The target is the 8-oxo-dGTP pyrophosphatase MutT (NUDIX family) from Kitasatospora: MTDDFKSVLVFITTPSNEILLQLRDDDPGISWPGFWHIPGGHREPGETPYETAVRELREETGLDVEGLLPFDPVPFEGQDHARHPLFHAVVDVDPAGLVLGEGQDLRLVPLADVPSMKVPPYQKDYLRQLEGHLRVGRPRVWGATGGNQ

The starting binder is an antibody Fv: VH: QVQLVQSGAEVKKPGASVKVSCKASGYNFSSSGISWVRQAPGQGIEWMGWINVRFGTTNYAQKVQGRVTMTTDRSTSTAYMDLRSLRSDDTAVYYCARNRLVVPPDSENGPGMDVWGQGTTVTVSS VL: DVVMTQSPLSLPVTLGQPASISCRSSQSLLLGYGNSRLNWFQQRPGQSPRRLIYKASNRLSGVPDRFSGSGSGTDFTLKISRVEAEDVGFYYCMQSLQYPRTFGGGTKVEIK

Modelled complex:
Amino acid sequence: MTDDFKSVLVFITTPSNEILLQLRDDDPGISWPGFWHIPGGHREPGETPYETAVRELREETGLDVEGLLPFDPVPFEGQDHARHPLFHAVVDVDPAGLVLGEGQDLRLVPLADVPSMKVPPYQKDYLRQLEGHLRVGRPRVWGATGGNQ
Amino acid sequence: QVQLVQSGAEVKKPGASVKVSCKASGYNFSSSGISWVRQAPGQGIEWMGWINVRFGTTNYAQKVQGRVTMTTDRSTSTAYMDLRSLRSDDTAVYYCARNRLVVPPDSENGPGMDVWGQGTTVTVSS
Amino acid sequence: DVVMTQSPLSLPVTLGQPASISCRSSQSLLLGYGNSRLNWFQQRPGQSPRRLIYKASNRLSGVPDRFSGSGSGTDFTLKISRVEAEDVGFYYCMQSLQYPRTFGGGTKVEIK
């Protein structure tokens, strides 16, 4: 039922309002070459969206995060969250322990810096929505031992 | 209780190798990394490198690059640091430390090197 | 490499009096507001190092409240509000922003 999806994005934020971004390769054959991008990737056969999110985060960043929760912002024009589900967690990270699995760089950056960075426009919009959600109330906080879906 | 227990002291001649073990208990060994540092007699602390247990990836300090290999055995929850081509200035106490990569935001201990082994003295003399 | 400089190297202190240790980095350790990747360690004589403070000011569980950390960016301070006999030993700062991890040269605290 929920397995007719193509790819996922995983938004990792810290209690200090940073977001984990990956600098994509300059390869003209990929989407958003040379952009700072939310980690994620394509499903493999038989995976749920949650399983894809955990695997892709682990492969691309070295982070083993349990308790990723669905993130459902107001869709940006042209985006389809059924085909490209989004996930989020708030965790504290040792930045020097990150493992760059793909791309040119992997960095925790302040959310406040994102508007001035080369980030896909729809991702800037989702990060603005996420920042607003976190500011309004107690952040949705998944312990590293949160539930699966 | 989280513990790291290291192998005993070693005396080596220049040119030999040493392999120090670090047995972990009280936590999921694959969920963290292991860092290695050393402290020469009367000196400060020098970081040597670390290993991500789950992925086996390593990062070594330039001073020991090419002479050190860090490995793990997950079946015994043990990390190893193998230092080759020993010199007299490798005489030190060697420590392993658990390196937590990601923690929940309300964690009491935060990420990084939070639990240390007791140390292993390695003496290199002719 | 990020160079960490501690001062003083030796700090004789009277029991019950405050102590202050300075640490300076060669580049900013700041990731975001309030998120400087600076740690403080204590090493008592004959013992392994023990972490006291992470992210410049976050005291770990079980660390007495007489220890406090402050500072941001490149300049950091560890304070002991009232030195006790058990506080004798070496204190090290360490940056955890990037590899290689680098430590300050250490500060020896002793009772005079």

Numbering is sequential along each chain. Binder residues are labelled VH or VL, and unlabelled residues belong to the target. All structures and effects on binding are computed predictions, and none has been measured.

The site centres on the target strand from Val90 to Val93 and continues through Asp94 to a short helix bearing Ala96 and Gly97. CDR-H3 pairs with the backbone of Asp92 and Asp94, while basic VL residues meet their carboxylates. CDR-H2 covers Arg58, Gly62 and Asp64, and CDR-L1 reaches Ser16 and Glu18.

## Mutant 1

Here VH Phe55 to Tyr is examined, at a CDR-H2 ring that rests against Arg58 and Gly62. Predicted binding is greatly diminished. No reliable complex is obtained, so the cause is uncertain, but the added hydroxyl may lack room or a hydrogen-bond partner.

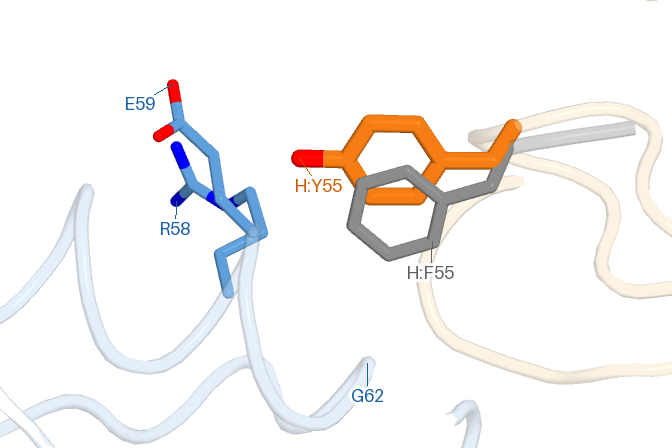
VH Phe55 (gray) to Tyr (orange), overlaid on the parent pose, with target Arg58, Glu59 and Gly62 in blue. Only one of the repeated predictions is pictured each time, with dashes for its possible hydrogen bonds; the text follows the consensus of the predictions, so the two can differ.

## Mutant 2

VH Pro104 to Leu is paired with VL Lys55 to His. The proline grazes Asp92, and the lysine forms a salt bridge with it. For this mutant, predicted affinity falls far below that of the parent sequence. The binding mode is unresolved. A shorter, mostly neutral histidine would probably lose the salt bridge, though removing the proline could also loosen CDR-H3.

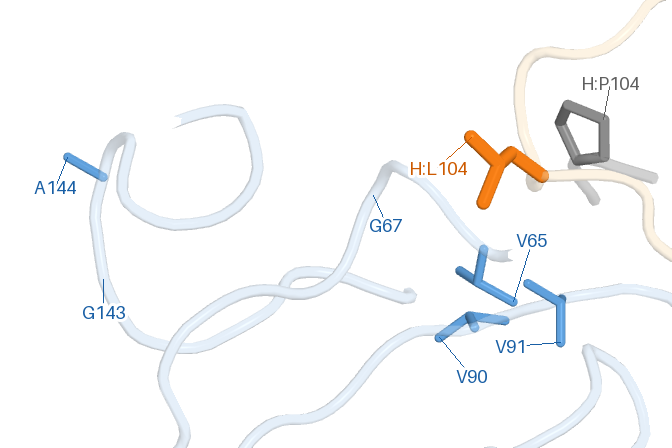
VH Pro104 to Leu, with target Val65, Val90 and Val91.

## Mutant 3

VH Val103 to Tyr alters a residue that lies against Asp92 and shares a backbone hydrogen bond with it, while VH Pro104 to Thr alters a marginal contact with the same aspartate. Adding both is expected to make binding much weaker. The Fv cannot be placed with confidence. Either mutation might disturb the loop shape needed for backbone pairing.

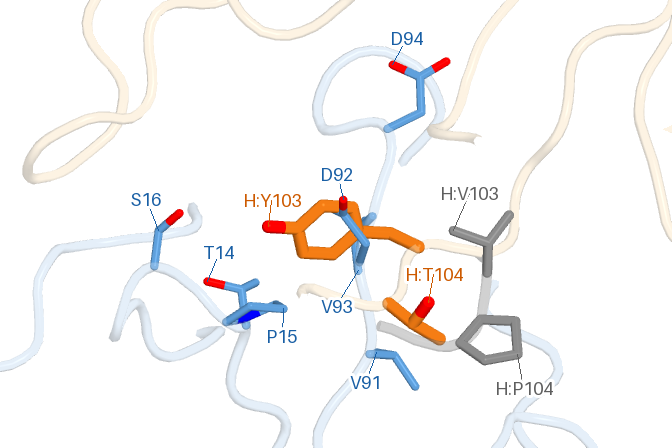
VH Val103 to Tyr and VH Pro104 to Thr, overlaid on the parent pose near target Pro15, Ser16 and Asp92.

## Mutant 4

Here VH Pro111 to His and VL Leu31 to Phe are examined. The proline contacts Asp92, Val93 and Asp94, and the leucine contacts Pro95. Modelled binding is diminished. The new contacts are uncertain, but one or both aromatic rings may crowd this stretch of the target.

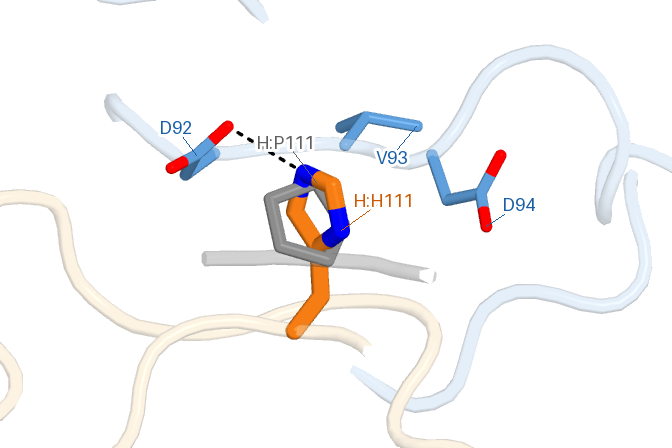
VH Pro111 to His, with target Asp92, Val93 and Asp94.

## Mutant 5

VL Leu97 to Lys changes a CDR-L3 residue that only brushes Pro95 and Ala96. Computed affinity stays about level, and the mutation is not retained. The lysine just reaches Ala96. Elsewhere, VH Val102 gains contact with Trp142 and VL Tyr33 with Pro110, while VL Arg37 loses its salt bridge to Asp92. The position seems peripheral enough to accept a charge.

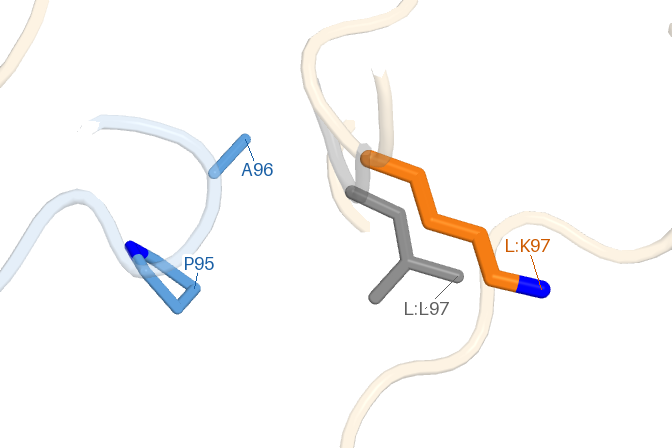
VL Leu97 to Lys, with target Pro95 and Ala96.

## Mutant 6

VH Leu101 to Val accompanies VL Ser96 to Lys. The leucine covers Gly97 and makes a backbone hydrogen bond with Asp94, and the serine lightly touches Asp94, Pro95 and Ala96. Adding the pair is predicted to make binding much weaker. No dependable pose emerges. Valine may fall short of Gly97, or lysine may be too long for the space around the serine.

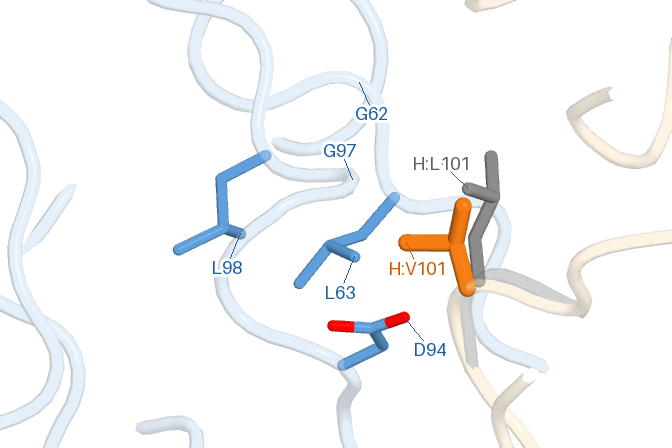
VH Leu101 to Val, with target Leu63, Asp94 and Gly97.

## Mutant 7

Here VH Trp50 to Tyr and VH Gly112 to His are examined. The tryptophan lies against Gly97, and the glycine makes slight contact with Asp94. Predicted binding is sharply diminished, leaving the interface undefined. The smaller ring may cover the target helix less well, or histidine may not fit where glycine does.

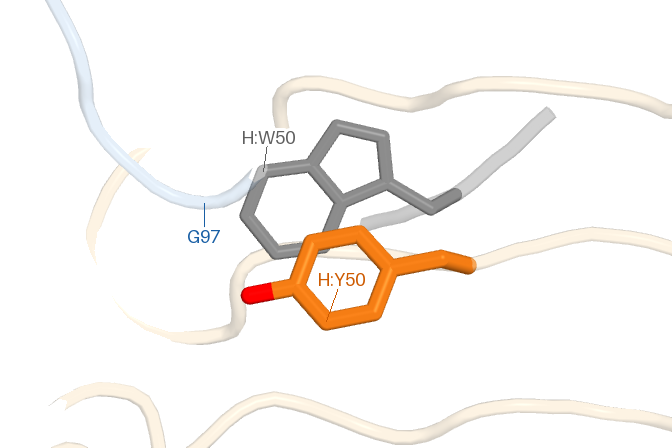
VH Trp50 to Tyr, with target Gly97.

## Mutant 8

VH Asn52 to Thr replaces a residue with only glancing contacts to Gly62 and Val99. Predicted affinity falls steeply relative to the parent sequence. There is no reliable pose, and the sparse original contacts do not explain the loss. The asparagine may help shape CDR-H2.

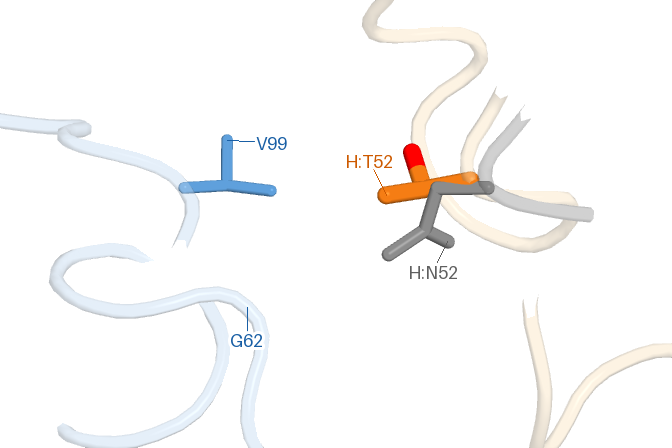
VH Asn52 to Thr, with target Gly62 and Val99.

## Mutant 9

VH Phe55 to Tyr is combined with VH Leu101 to Phe. The first position contacts Arg58 and Gly62, the second Asp94 and Gly97. Adding these mutations is expected to weaken binding greatly. The complex is unresolved, and because the tyrosine alone gives a large loss, the effect of VH Phe101 cannot be judged.

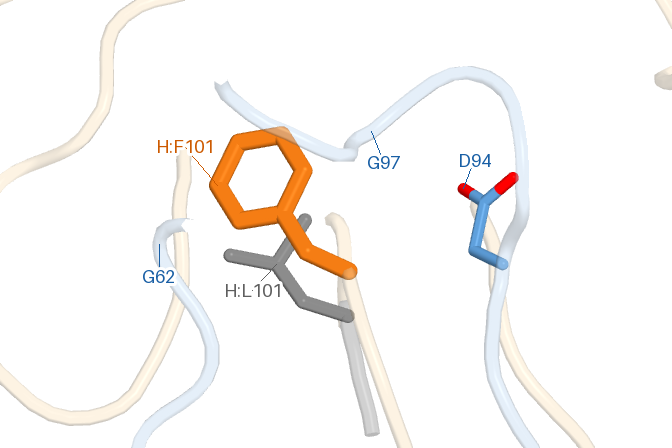
VH Leu101 to Phe, overlaid on the parent pose near target Gly62, Asp94 and Gly97.

## Mutant 10

Here VH Leu101 to Arg is examined alone, at the residue that pairs with the Asp94 backbone and covers Gly97. Computed binding is strongly diminished, with no trustworthy placement of the Fv. Despite the nearby aspartates, this position probably needs nonpolar packing that a long, charged side chain cannot supply.

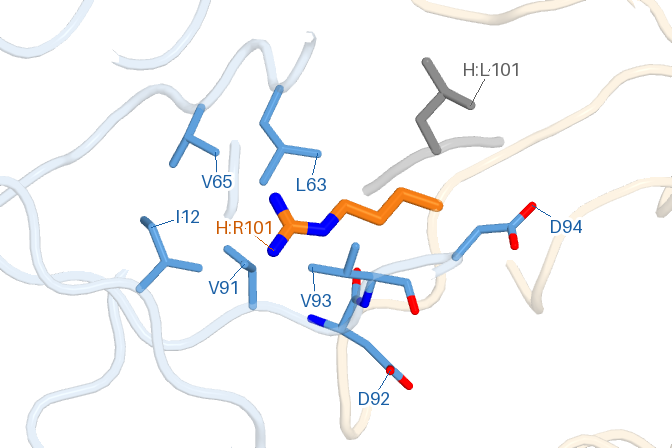
VH Leu101 to Arg, overlaid on the parent pose near target Leu63, Val65, Val93 and Asp94.

## Mutant 11

VH Pro111 to Leu is paired with VL Gly32 to Ser. The proline lies along Asp92, Val93 and Asp94, and the glycine skims Glu18 and Pro110. Predicted affinity rises greatly, and this mutant becomes the parent sequence.

The leucine keeps the proline's three partners, and the serine forms a hydrogen bond with Ser16. VH Phe55 gains contact with Val99. Hydrogen bonds from VH Asn99 to Asp94 and from VL Asn35 to Glu18 are lost, as is the packing of VH Val103 against Asp92. A flexible aliphatic side chain may fit the strand better than proline or the histidine of mutant 4, and the serine may anchor CDR-L1. Their contributions cannot be separated.

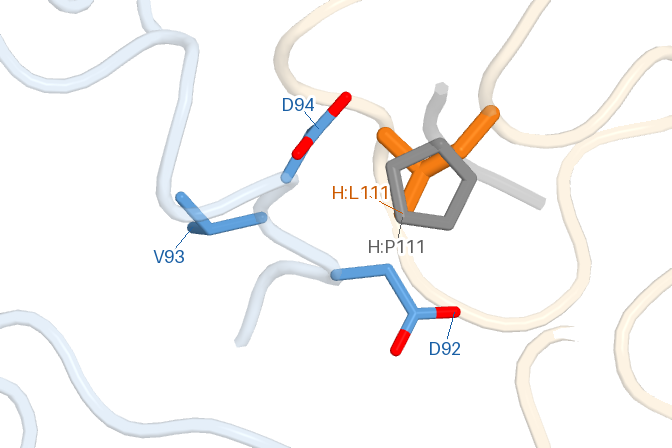
VH Pro111 to Leu, with target Asp92, Val93 and Asp94.

## Mutant 12

VH Phe55 to Tyr is made in the new parent sequence, where the ring contacts Gly62 and Val99. Adding it is predicted to make binding much weaker. Again no reliable pose results, which suggests that the hydroxyl is poorly accommodated in either background.

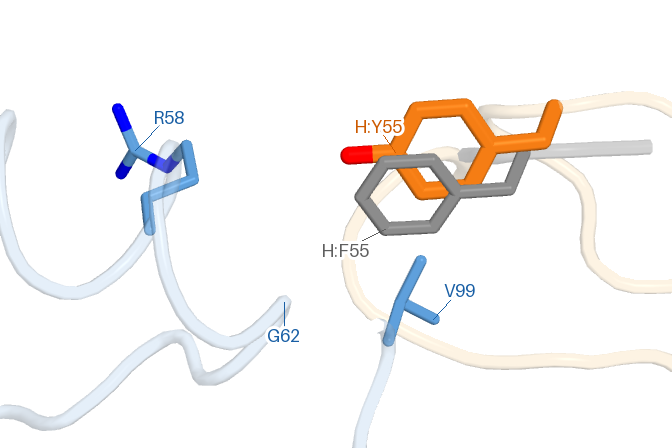
VH Phe55 to Tyr, overlaid on the parent pose near target Arg58, Gly62 and Val99.

## Mutant 13

Here VH Val102 to Leu is examined, at a side chain nestled against Leu63 and Val91. Modelled binding is greatly diminished, and the new contacts cannot be assigned. Both residues are hydrophobic, so shape is the likely cause: leucine is longer and lacks the β-branch that favors an extended backbone.

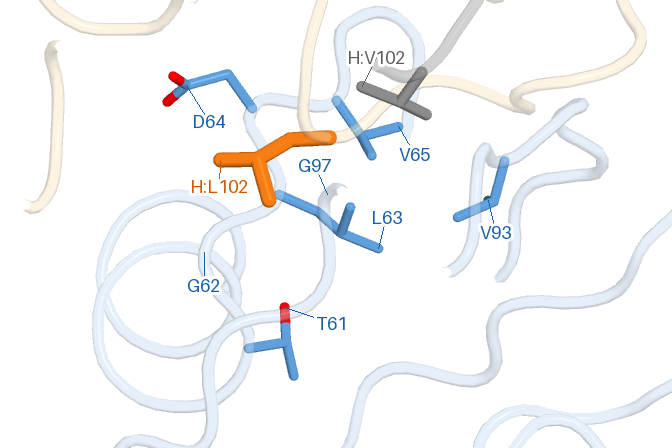
VH Val102 to Leu, overlaid on the parent pose near target Leu63, Val65 and Val93.

## Mutant 14

VH Phe55 to Tyr accompanies VH Pro105 to Ala. The phenylalanine touches Gly62 and Val99, and the proline rests on Val90. Predicted affinity falls far below that of the parent sequence. The bound geometry is uncertain. The tyrosine could account for the whole loss, so little can be inferred here about the alanine.

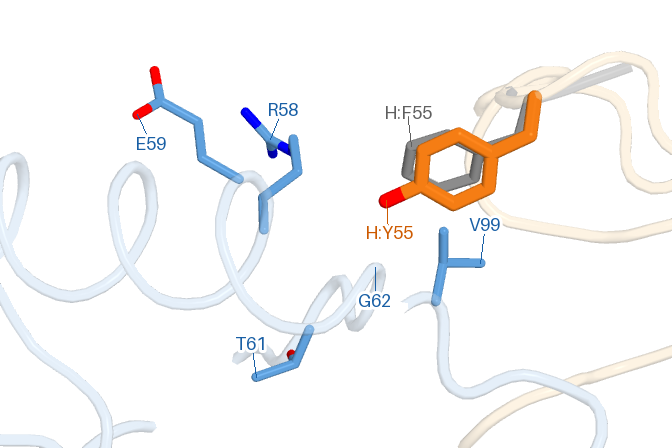
VH Phe55 to Tyr, overlaid on the parent pose near target Arg58, Thr61, Gly62 and Val99.

## Mutant 15

VL Ser32 to Tyr replaces the serine that hydrogen-bonds to Ser16. Adding it is expected to leave binding about the same, and the serine is kept. The tyrosine lies against Pro15 and Ser16 and hydrogen-bonds to Asp92. VH Trp50 gains contact with Ala96, while VL Leu31 loses contact with Pro95. These gains and losses appear to offset one another.

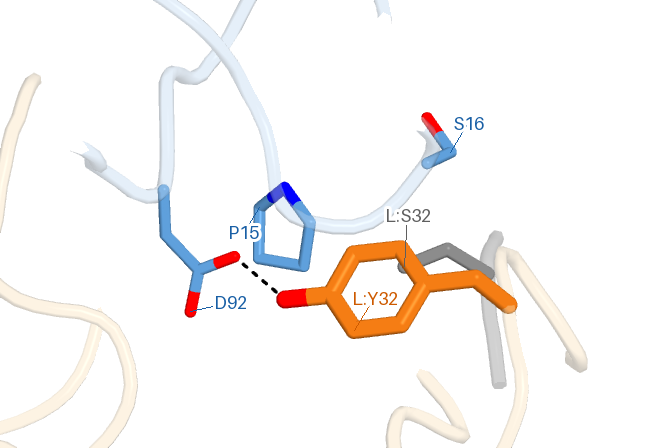
VL Ser32 to Tyr, with the parent binder overlaid on the new pose near target Pro15, Ser16 and Asp92.

## Mutant 16

Here VH Pro105 to Ala is examined alone, at the residue resting on Val90. Predicted binding is enhanced, and the mutation is carried forward. The alanine contacts Pro15, Val90 and Val91 and forms a backbone hydrogen bond with Val90. Unlike proline, alanine has an amide hydrogen and readily adopts an extended conformation, which probably lets CDR-H3 pair further along the target strand. The tyrosine in mutant 14 likely masks this benefit.

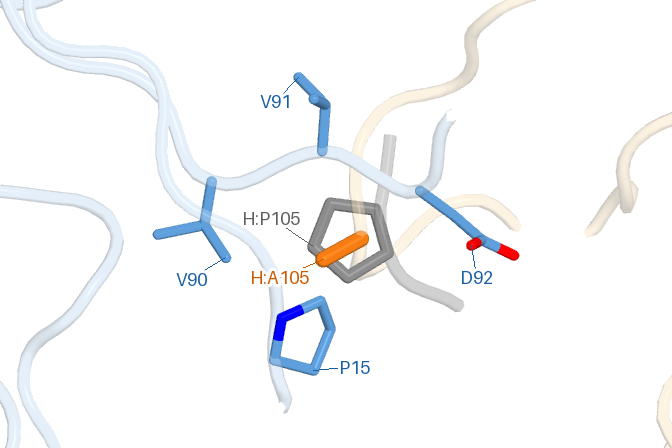
VH Pro105 to Ala, with target Pro15, Val90, Val91 and Asp92.

## Final design and target preferences

The best design is mutant 16, which carries VH Pro105 to Ala, VH Pro111 to Leu and VL Gly32 to Ser and is predicted to bind far better than the starting Fv.

Its sequence is: VH: QVQLVQSGAEVKKPGASVKVSCKASGYNFSSSGISWVRQAPGQGIEWMGWINVRFGTTNYAQKVQGRVTMTTDRSTSTAYMDLRSLRSDDTAVYYCARNRLVVPADSENGLGMDVWGQGTTVTVSS VL: DVVMTQSPLSLPVTLGQPASISCRSSQSLLLSYGNSRLNWFQQRPGQSPRRLIYKASNRLSGVPDRFSGSGSGTDFTLKISRVEAEDVGFYYCMQSLQYPRTFGGGTKVEIK

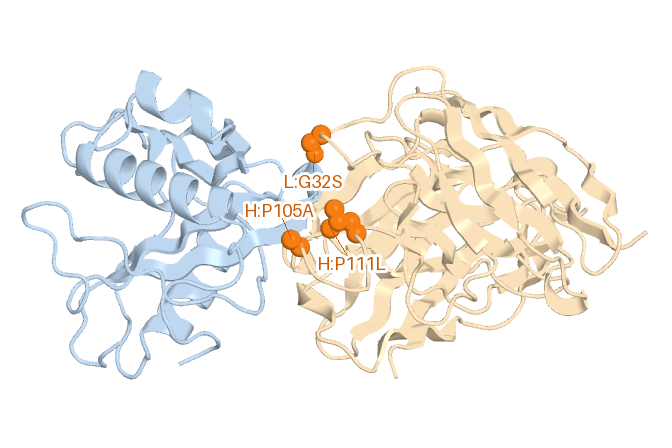
The final complex, with the target in pale blue, the binder in pale orange and the mutated side chains as orange spheres.

The final interface is modelled with confidence. The predictions favor a CDR-H3 that pairs along the target backbone, with VH Leu101, VH Val103 and VH Ala105 bonded to Asp94, Asp92 and Val90, respectively. Alanine at VH 105 is the only improvement traced to a single mutation. Aliphatic side chains of the appropriate size complete the fit: VH Leu101 over Gly97, VH Val102 among Leu63, Val65, Val91 and Val93, and VH Leu111 along Asp92 to Asp94.

Around this core, the predictions favor complementary charges and aromatic packing. Salt bridges join VL Arg37 and VL Lys55 to Asp92, VL Arg101 to Asp94, and VH Asp106 to Arg140. VH Arg54 pairs with Asp64, although it also lies near the like-charged Arg58. VH Phe55 covers Gly62 and Val99, while VH Trp50 and VL Tyr99 meet Ala96, the tyrosine also hydrogen-bonding to Asp94. The rim is more permissive, accepting leucine or lysine at VL 97 and serine or tyrosine at VL 32. The bond from VL Ser32 to Ser16 is not evident in the final complex.

The predictions argue against tyrosine at VH 55, threonine at VH 52, arginine at VH 101 and leucine at VH 102. The other unfavorable mutations occur only in pairs and cannot be blamed individually. Overall, the favored binder extends the backbone pairing while preserving the close nonpolar fit, where even one added hydroxyl or methylene group can be costly.